The target was a bacterial DUF2237 domain-containing protein.

Target sequence: MNKESQKNNEHLNVLGQKLEVCSCKPLTGWFRDGYCKYDSNDGGNHSICCIMDDNFLKYSKSQGNDLITPMPMYSFPGLKDGDHWCICLDRWRQALLDGLAPMVILEATNIKVLESVSLEKLKEYQFNKK

Starting minibinder sequence: NLVEEFEDYADIATEEEAKEMYKILMMNRQEYRRLLKRVKADDELSKSHKKEVKEIIEEYERNFDKMEKIITKRLKELKRNNQ

Backbone model:
């Protein structure tokens, strides 16, 4: 029985390292503390940290997931090209099937994602800082 | 600017829409106050991350003050127009 490894999954990234911050400007994550933390009450599973690009944002809006329009009552400024965001895992997988998945920040992506997407697939979309 | 976007929404809101905007604004304000408490109590967060989140929430609180004034003024205008 290894309860320590189960506790650490919520705080580890897909590389098995300490989960890094995804974004504070704007504040992201299910808990809005900047991390793509997993919580079983999060029906969308906002565990994958992505870099927004215009093609994905337009695609996602067309699929009923409007990440562009500001929602000031919710302190949501709308996302722009280059913003980091913890997106809904199934929305990332939908975009993947349509060839429009955004790049992924592996260090800020929760290890829980590996239950649904292989590390090899995630590495194909790994953001490389230049 | 979130406050400017909020004002644009408020300017075209019906009375029913403005009441809903007020309700959502107050709910969201309370959620960020709860977030600040959680962040302050979290021993696994670095001091620098706690400071950054605190500063952002404080900016949001200033925005909430402005938005509350806007929507309250709008609701008074809508009540007068119905008389």

All structures and binding outcomes described here were predicted by computation, and none was measured in an experiment.

## Trial 1: Y60W

Tyr60, in the binder's third helix, rested against target Ser75. Its replacement with tryptophan was predicted to destabilize the complex severely, leaving the starting design as the incumbent. The variant had no reliable pose, but the larger ring may have been hard to accommodate.

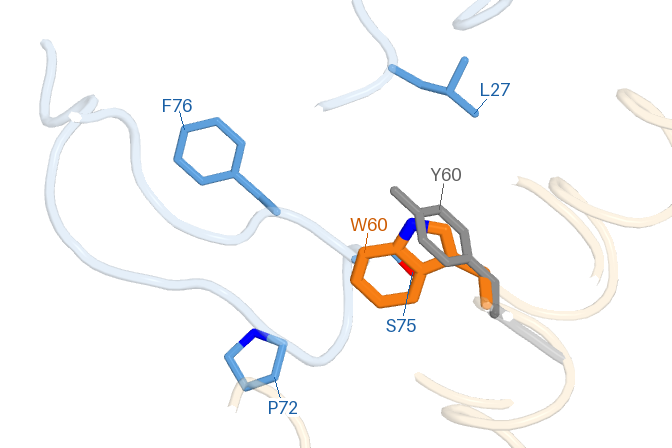
Y60W overlaid on the incumbent's pose, with the old side chain gray, the new one orange, and target Leu27, Pro72, Ser75 and Phe76 blue. Throughout, dashed lines are the polar contacts of just the one model drawn; the discussion ignores those that don't recur across predictions.

## Trial 2: Y60Q

The same tyrosine beside target Ser75 became glutamine. This was predicted to destabilize the complex and was not kept. Again the binder could not be placed with confidence. Since neither a larger ring nor a flexible polar chain served, tyrosine's particular shape probably mattered.

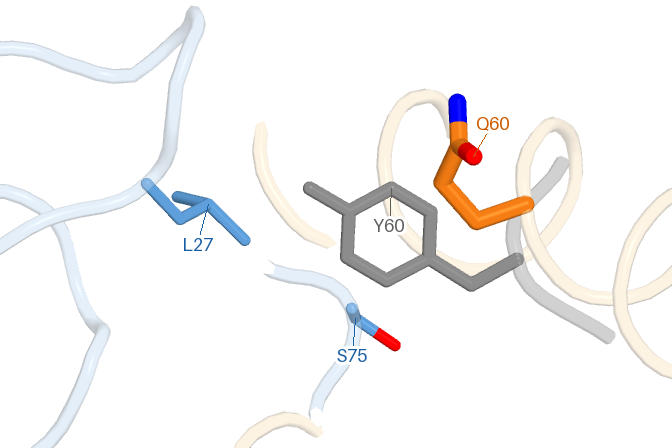
Y60Q overlaid on the incumbent's pose, with target Leu27 and Ser75.

## Trial 3: N28Y

Tyrosine replaced Asn28 of binder helix 2, which touched target Met73 and Tyr74 and hydrogen-bonded to Ser75 and the Met73 backbone. A large destabilization was predicted, so asparagine stayed. No dependable pose emerged; a bulky ring probably could not fit where the small amide approached the target's main chain.

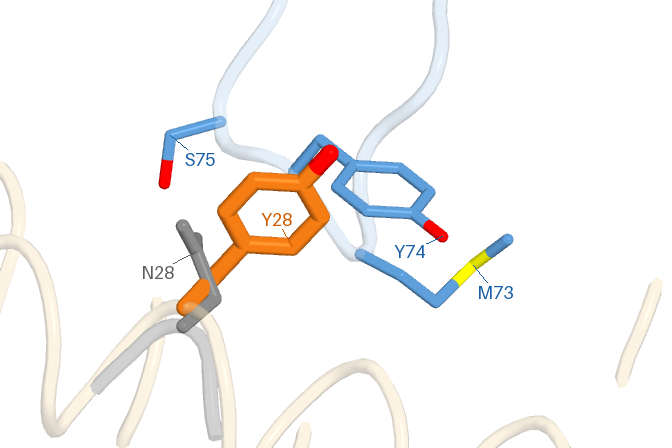
N28Y superimposed on the incumbent's pose, with target Met73, Tyr74 and Ser75.

## Trial 4: I56Y

Ile56 of binder helix 3 lay against target Cys24, Lys25 and Leu27. Tyrosine here was predicted to destabilize the complex greatly, and the incumbent stood. The new contacts were uncertain, though this target loop may suit a compact aliphatic side chain better than a long ring with a polar tip.

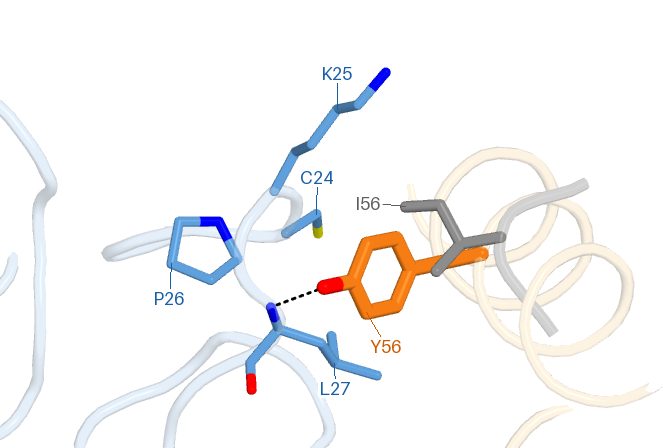
I56Y with target Cys24, Lys25, Pro26 and Leu27.

## Trial 5: E52D

Binder Glu52, which touched target Cys24 from helix 3, was shortened to aspartate. The replacement was predicted to be strongly destabilizing and was dropped. It gave no trustworthy pose. With the charge unchanged, shorter reach or aspartate's lower helix propensity was the likelier cause.

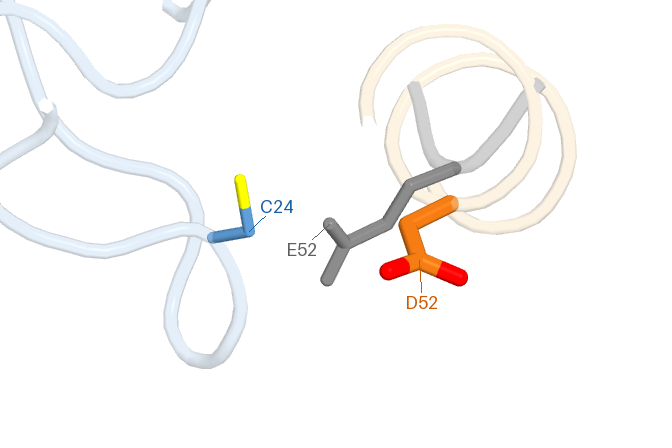
E52D with target Cys24.

## Trial 6: Y9F

In binder helix 1, Tyr9 hydrogen-bonded to the backbone of target Pro70 and contacted Pro72 and Met73. Changing it to phenylalanine was predicted to destabilize the complex sharply, so tyrosine remained. The binding geometry was unresolved, but only the hydroxyl had been removed, which suggested that its backbone hydrogen bond was an important anchor.

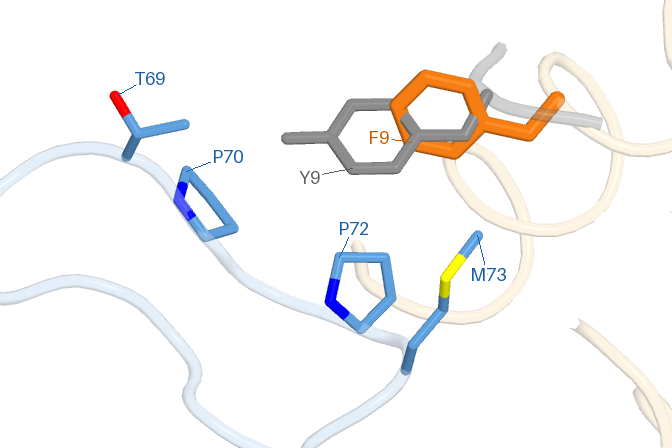
Y9F with target Thr69, Pro70, Pro72 and Met73.

## Trial 7: E31R

Glu31 of binder helix 2 had no consistent contact with the target. Arginine in its place was predicted to stabilize the complex greatly, and the variant became the incumbent.

Arg31 hydrogen-bonded to the backbone of target Trp30 and lay against target Arg32, despite their shared positive charge. Arginine is long enough to offer hydrogen bonds to a distant carbonyl, and its flat tip can stack with another arginine. The new contacts apparently outweighed the repulsion.

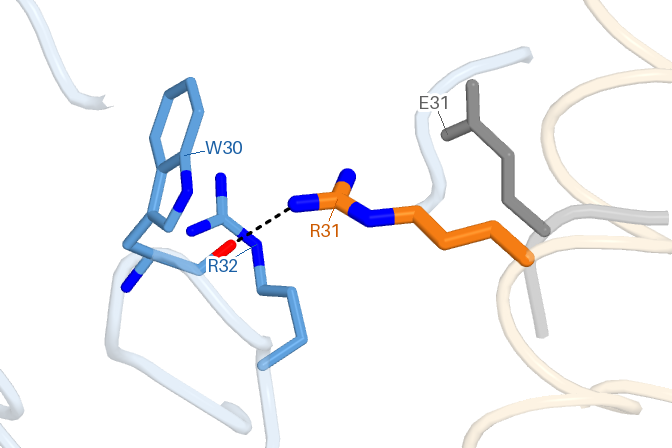
E31R with target Trp30 and Arg32.

## Trial 8: E5I

Isoleucine replaced Glu5 of binder helix 1, which touched target Pro70. Predicted to stabilize the complex, E5I joined E31R in the incumbent.

Ile5 covered both Pro70 and Pro72, and a branched hydrocarbon plausibly matched these nonpolar rings better than a carboxylate had. Elsewhere, binder Leu2 gained contact with target Phe76, while binder Asn28 lost its hydrogen bond to Ser75 and binder Arg31 no longer lay against target Arg32.

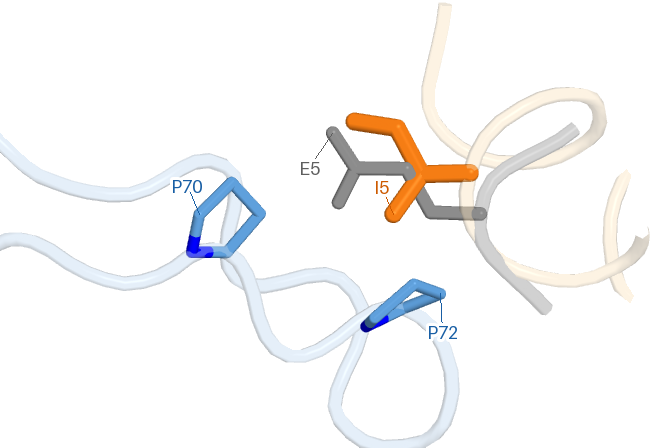
E5I with target Pro70 and Pro72.

## Trial 9: E52K

Binder Glu52, still against target Cys24, had its charge reversed with lysine. Predicted stability was essentially unchanged, and the incumbent was retained. Lys52 also touched Cys24. Taken with the aspartate result, this suggested that a long, helix-compatible side chain mattered more than the sign of its charge.

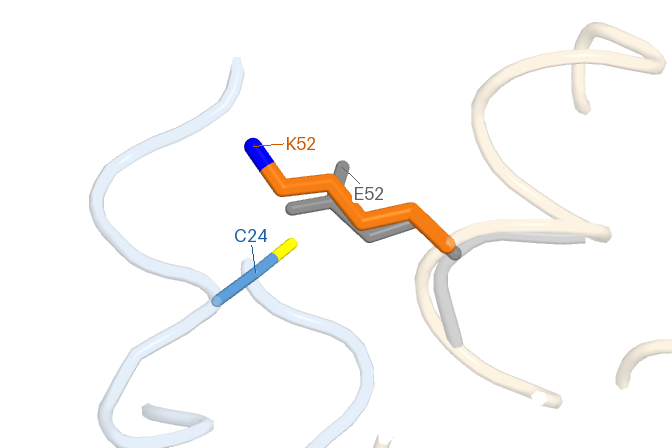
E52K with target Cys24.

## Trial 10: L2V

Near the start of binder helix 1, Leu2 contacted target Pro72, Ser75 and Phe76. Valine was predicted to destabilize the complex and was not adopted. Val2 touched only Pro77, so the shorter chain probably covered too little surface. New hydrogen bonds from binder Asn28 to target Ser75 and the Tyr74 backbone did not make up the difference.

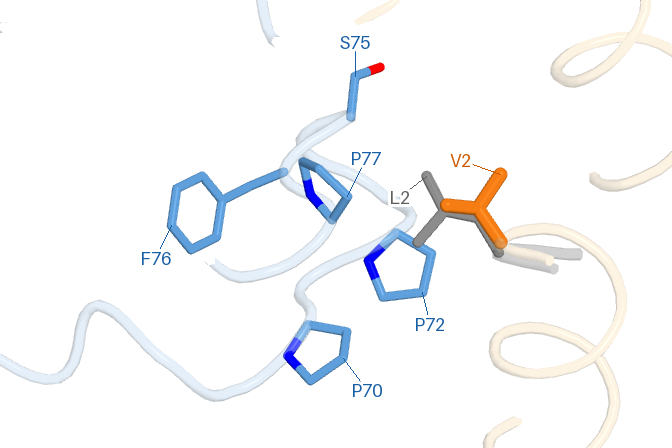
L2V with target Pro70, Pro72, Ser75, Phe76 and Pro77.

## Trial 11: F6K

Phe6 of binder helix 1, seated on target Pro72 and Met73, became lysine. The prediction was a far less stable complex, and phenylalanine stayed. No reliable arrangement was found. Trading an aromatic face for a charge beside two nonpolar residues was probably costly.

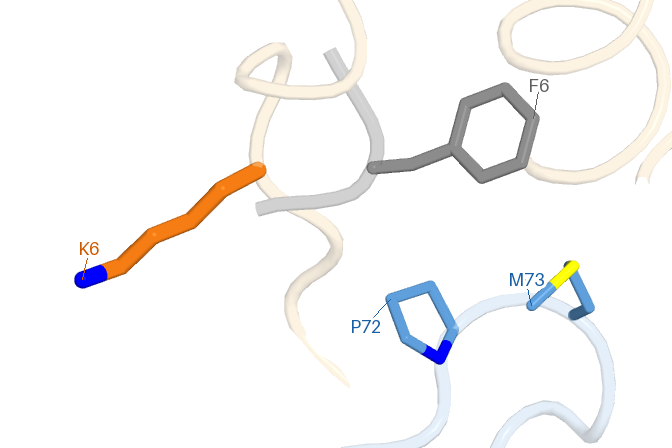
F6K overlaid on the incumbent's pose, with target Pro72 and Met73.

## Trial 12: H49N

His49 of binder helix 3 hydrogen-bonded to the backbone of target Asp33 and leaned on target Tyr35. Asparagine here was predicted to destabilize the complex, so the incumbent held. Asn49 instead hydrogen-bonded to Tyr35, and binder Val53 gained contact with target Leu27. Histidine's combination of ring packing and a backbone bond was apparently worth more.

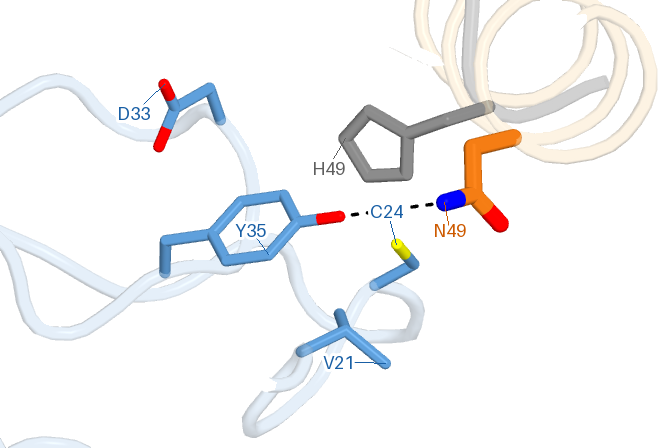
H49N with target Val21, Cys24, Asp33 and Tyr35.

## Trial 13: L2Y

Tyrosine replaced binder Leu2 at its contact with target Pro72, Ser75 and Phe76. It was predicted to destabilize the complex severely and was discarded. Tyr2 kept Pro72 and Ser75 and exchanged Phe76 for Pro77. The rigid, polar-tipped ring may have fitted poorly, but this modest shift did not explain so large a penalty.

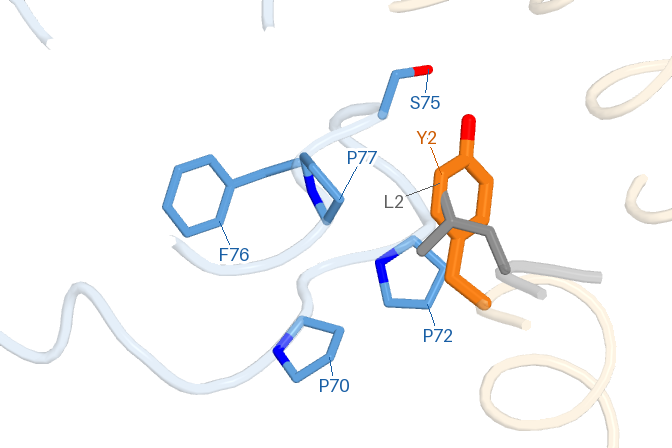
L2Y with target Pro70, Pro72, Ser75, Phe76 and Pro77.

## Trial 14: N28T

Binder Asn28, which touched target Met73 and Tyr74 and hydrogen-bonded to the Met73 backbone, became threonine. The predicted effect was neutral, and asparagine was kept. Thr28 reproduced those interactions, while binder Phe64 gained target Ser75 and binder Leu2 lost Phe76. In light of N28Y, the position seemed to need a small hydrogen-bonding residue.

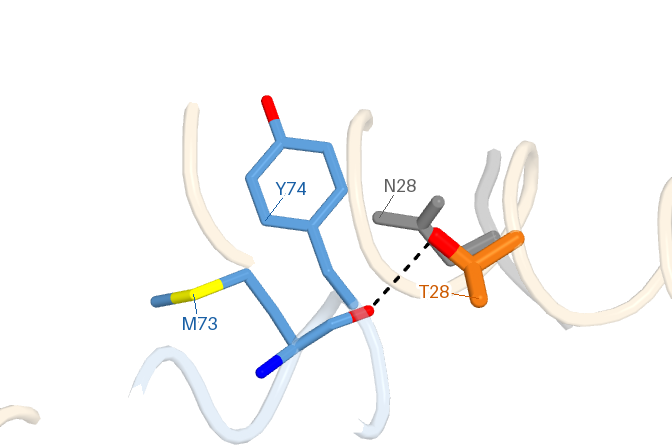
N28T with target Met73 and Tyr74.

## Trial 15: I24W

Ile24 of binder helix 2 sat against target Met73 and Tyr74. With tryptophan there, the complex was predicted to be greatly destabilized, and the incumbent remained. The pose was too uncertain to assign contacts, but the indole may have crowded this short target helix.

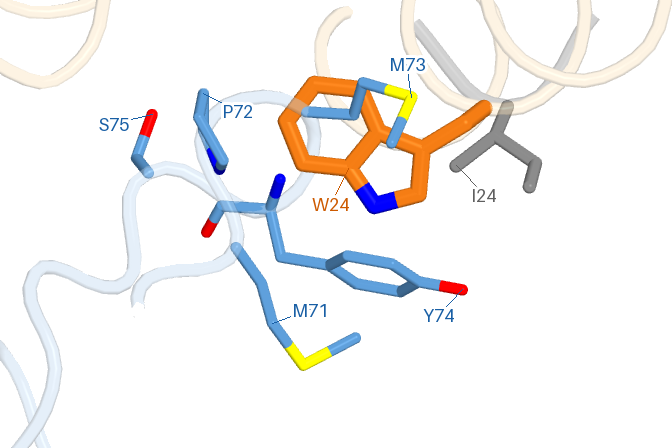
I24W superimposed on the incumbent's pose, with target Met71, Pro72, Met73, Tyr74 and Ser75.

## Trial 16: L25I

The neighboring binder residue, Leu25, only grazed target Met73. Isoleucine was predicted to leave stability about the same and was not carried forward. Ile25 made fuller contact with Met73, but binder Asn28 stopped packing against that residue, so the two changes may have cancelled.

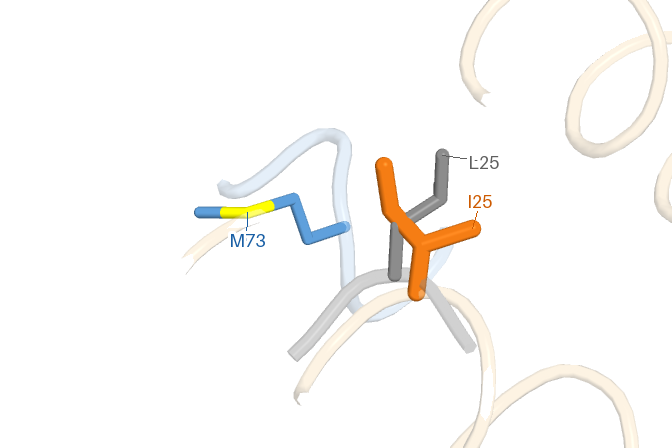
L25I with target Met73.

## Trial 17: Y32L

Leucine replaced Tyr32 of binder helix 2, which lightly brushed target Leu27, Arg32, Tyr74 and Ser75. Predicted stability hardly moved, and tyrosine stayed.

Leu32 settled against target Arg32, and binder Asn28 gained hydrogen bonds to Ser75 and the Tyr74 backbone. Binder Leu35 traded target Asp33 for Phe31, and binder Leu2 lost Phe76. These gains and losses appeared to balance.

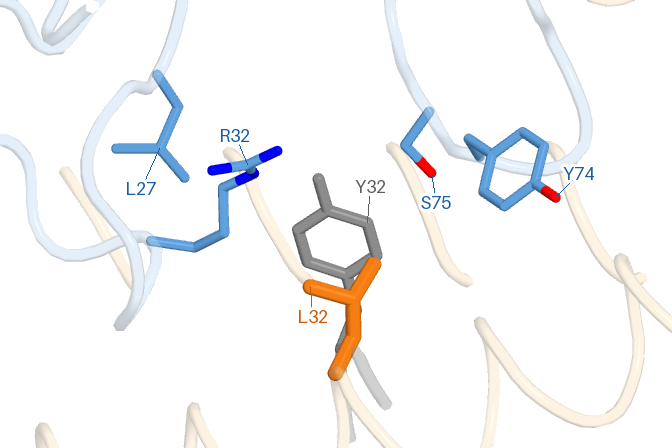
Y32L with target Leu27, Arg32, Tyr74 and Ser75.

## Trial 18: L35M

Leu35 of binder helix 2 contacted target Arg32 and Asp33. Methionine was predicted to stabilize the complex and entered the incumbent alongside E5I and E31R.

Met35 lay against target Phe31 and Arg32, perhaps because its flexible, unbranched chain followed the loop more closely. Binder Tyr32 also gained hydrogen bonds to target Arg32 and the Tyr74 backbone, so some of the benefit may have been indirect. The gain came despite binder Arg38 approaching the similarly charged target Lys37.

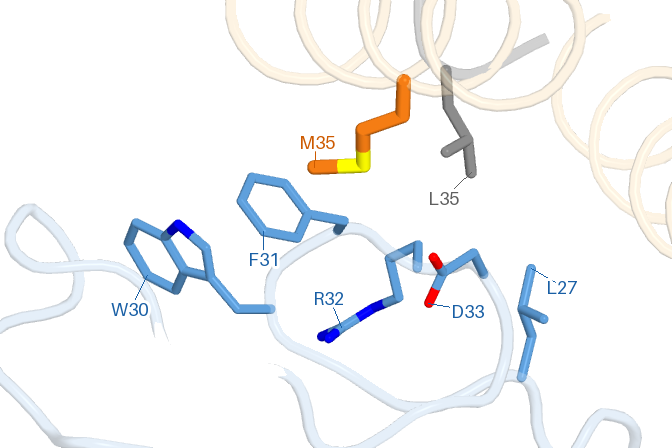
L35M with target Leu27, Trp30, Phe31, Arg32 and Asp33.

## Trial 19: L2W

Binder Leu2, now touching target Pro72, Ser75, Phe76 and Pro77, became tryptophan. This replacement was predicted to destabilize the complex and was set aside.

Trp2 kept all those contacts except Phe76. Hydrogen bonds from binder Tyr32 to the target Tyr74 backbone and from binder Glu44 to target His11 disappeared, while binder Asn28 gained bonds to Ser75 and the Tyr74 backbone. Smaller and larger residues had both fared worse than leucine, suggesting a preference for its shape. Losing Phe76 was an incomplete explanation, since the neutral N28T and Y32L variants had lost it too.

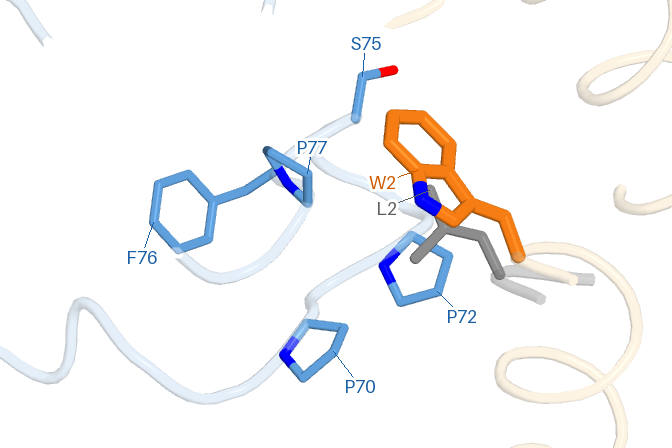
L2W with target Pro70, Pro72, Ser75, Phe76 and Pro77.

## The resulting design

The best design carried E5I, E31R and L35M. Its interface was modelled with confidence, and its complex was predicted to be far more stable than that of the starting design.

Final sequence: NLVEIFEDYADIATEEEAKEMYKILMMNRQRYRRMLKRVKADDELSKSHKKEVKEIIEEYERNFDKMEKIITKRLKELKRNNQ

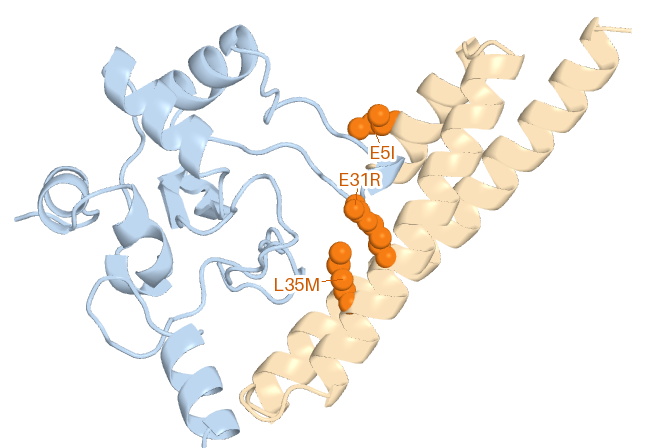
The whole final complex, with the target pale blue, the binder pale orange, and side chains that differ from the start as orange spheres.

## What the predictions favored

Along the target's Pro70 to Pro77 stretch, the predictions favored closely fitted nonpolar side chains on the binder: leucine at 2, isoleucine at 5 and 24, and phenylalanine at 6. Hydrogen bonds to the target backbone accompanied these, from the Tyr9 hydroxyl and from asparagine or threonine at 28. Tyrosine was preferred at 60, beside target Ser75.

Along the target's Cys24 to Tyr35 loops, the favored binder residues were methionine at 35, histidine at 49, a long side chain of either charge at 52, and isoleucine at 56. Arginine at 31 gave the largest predicted gain, although it was not among the final model's interface contacts, leaving its lasting role uncertain.

Binder positions 25 and 32 tolerated the aliphatic replacements tried. The predictions argued against added aromatic bulk at 2, 24, 28, 56 and 60, smaller side chains at 2, 49, 52 and 60, lysine at 6, and removal of the hydroxyl at 9.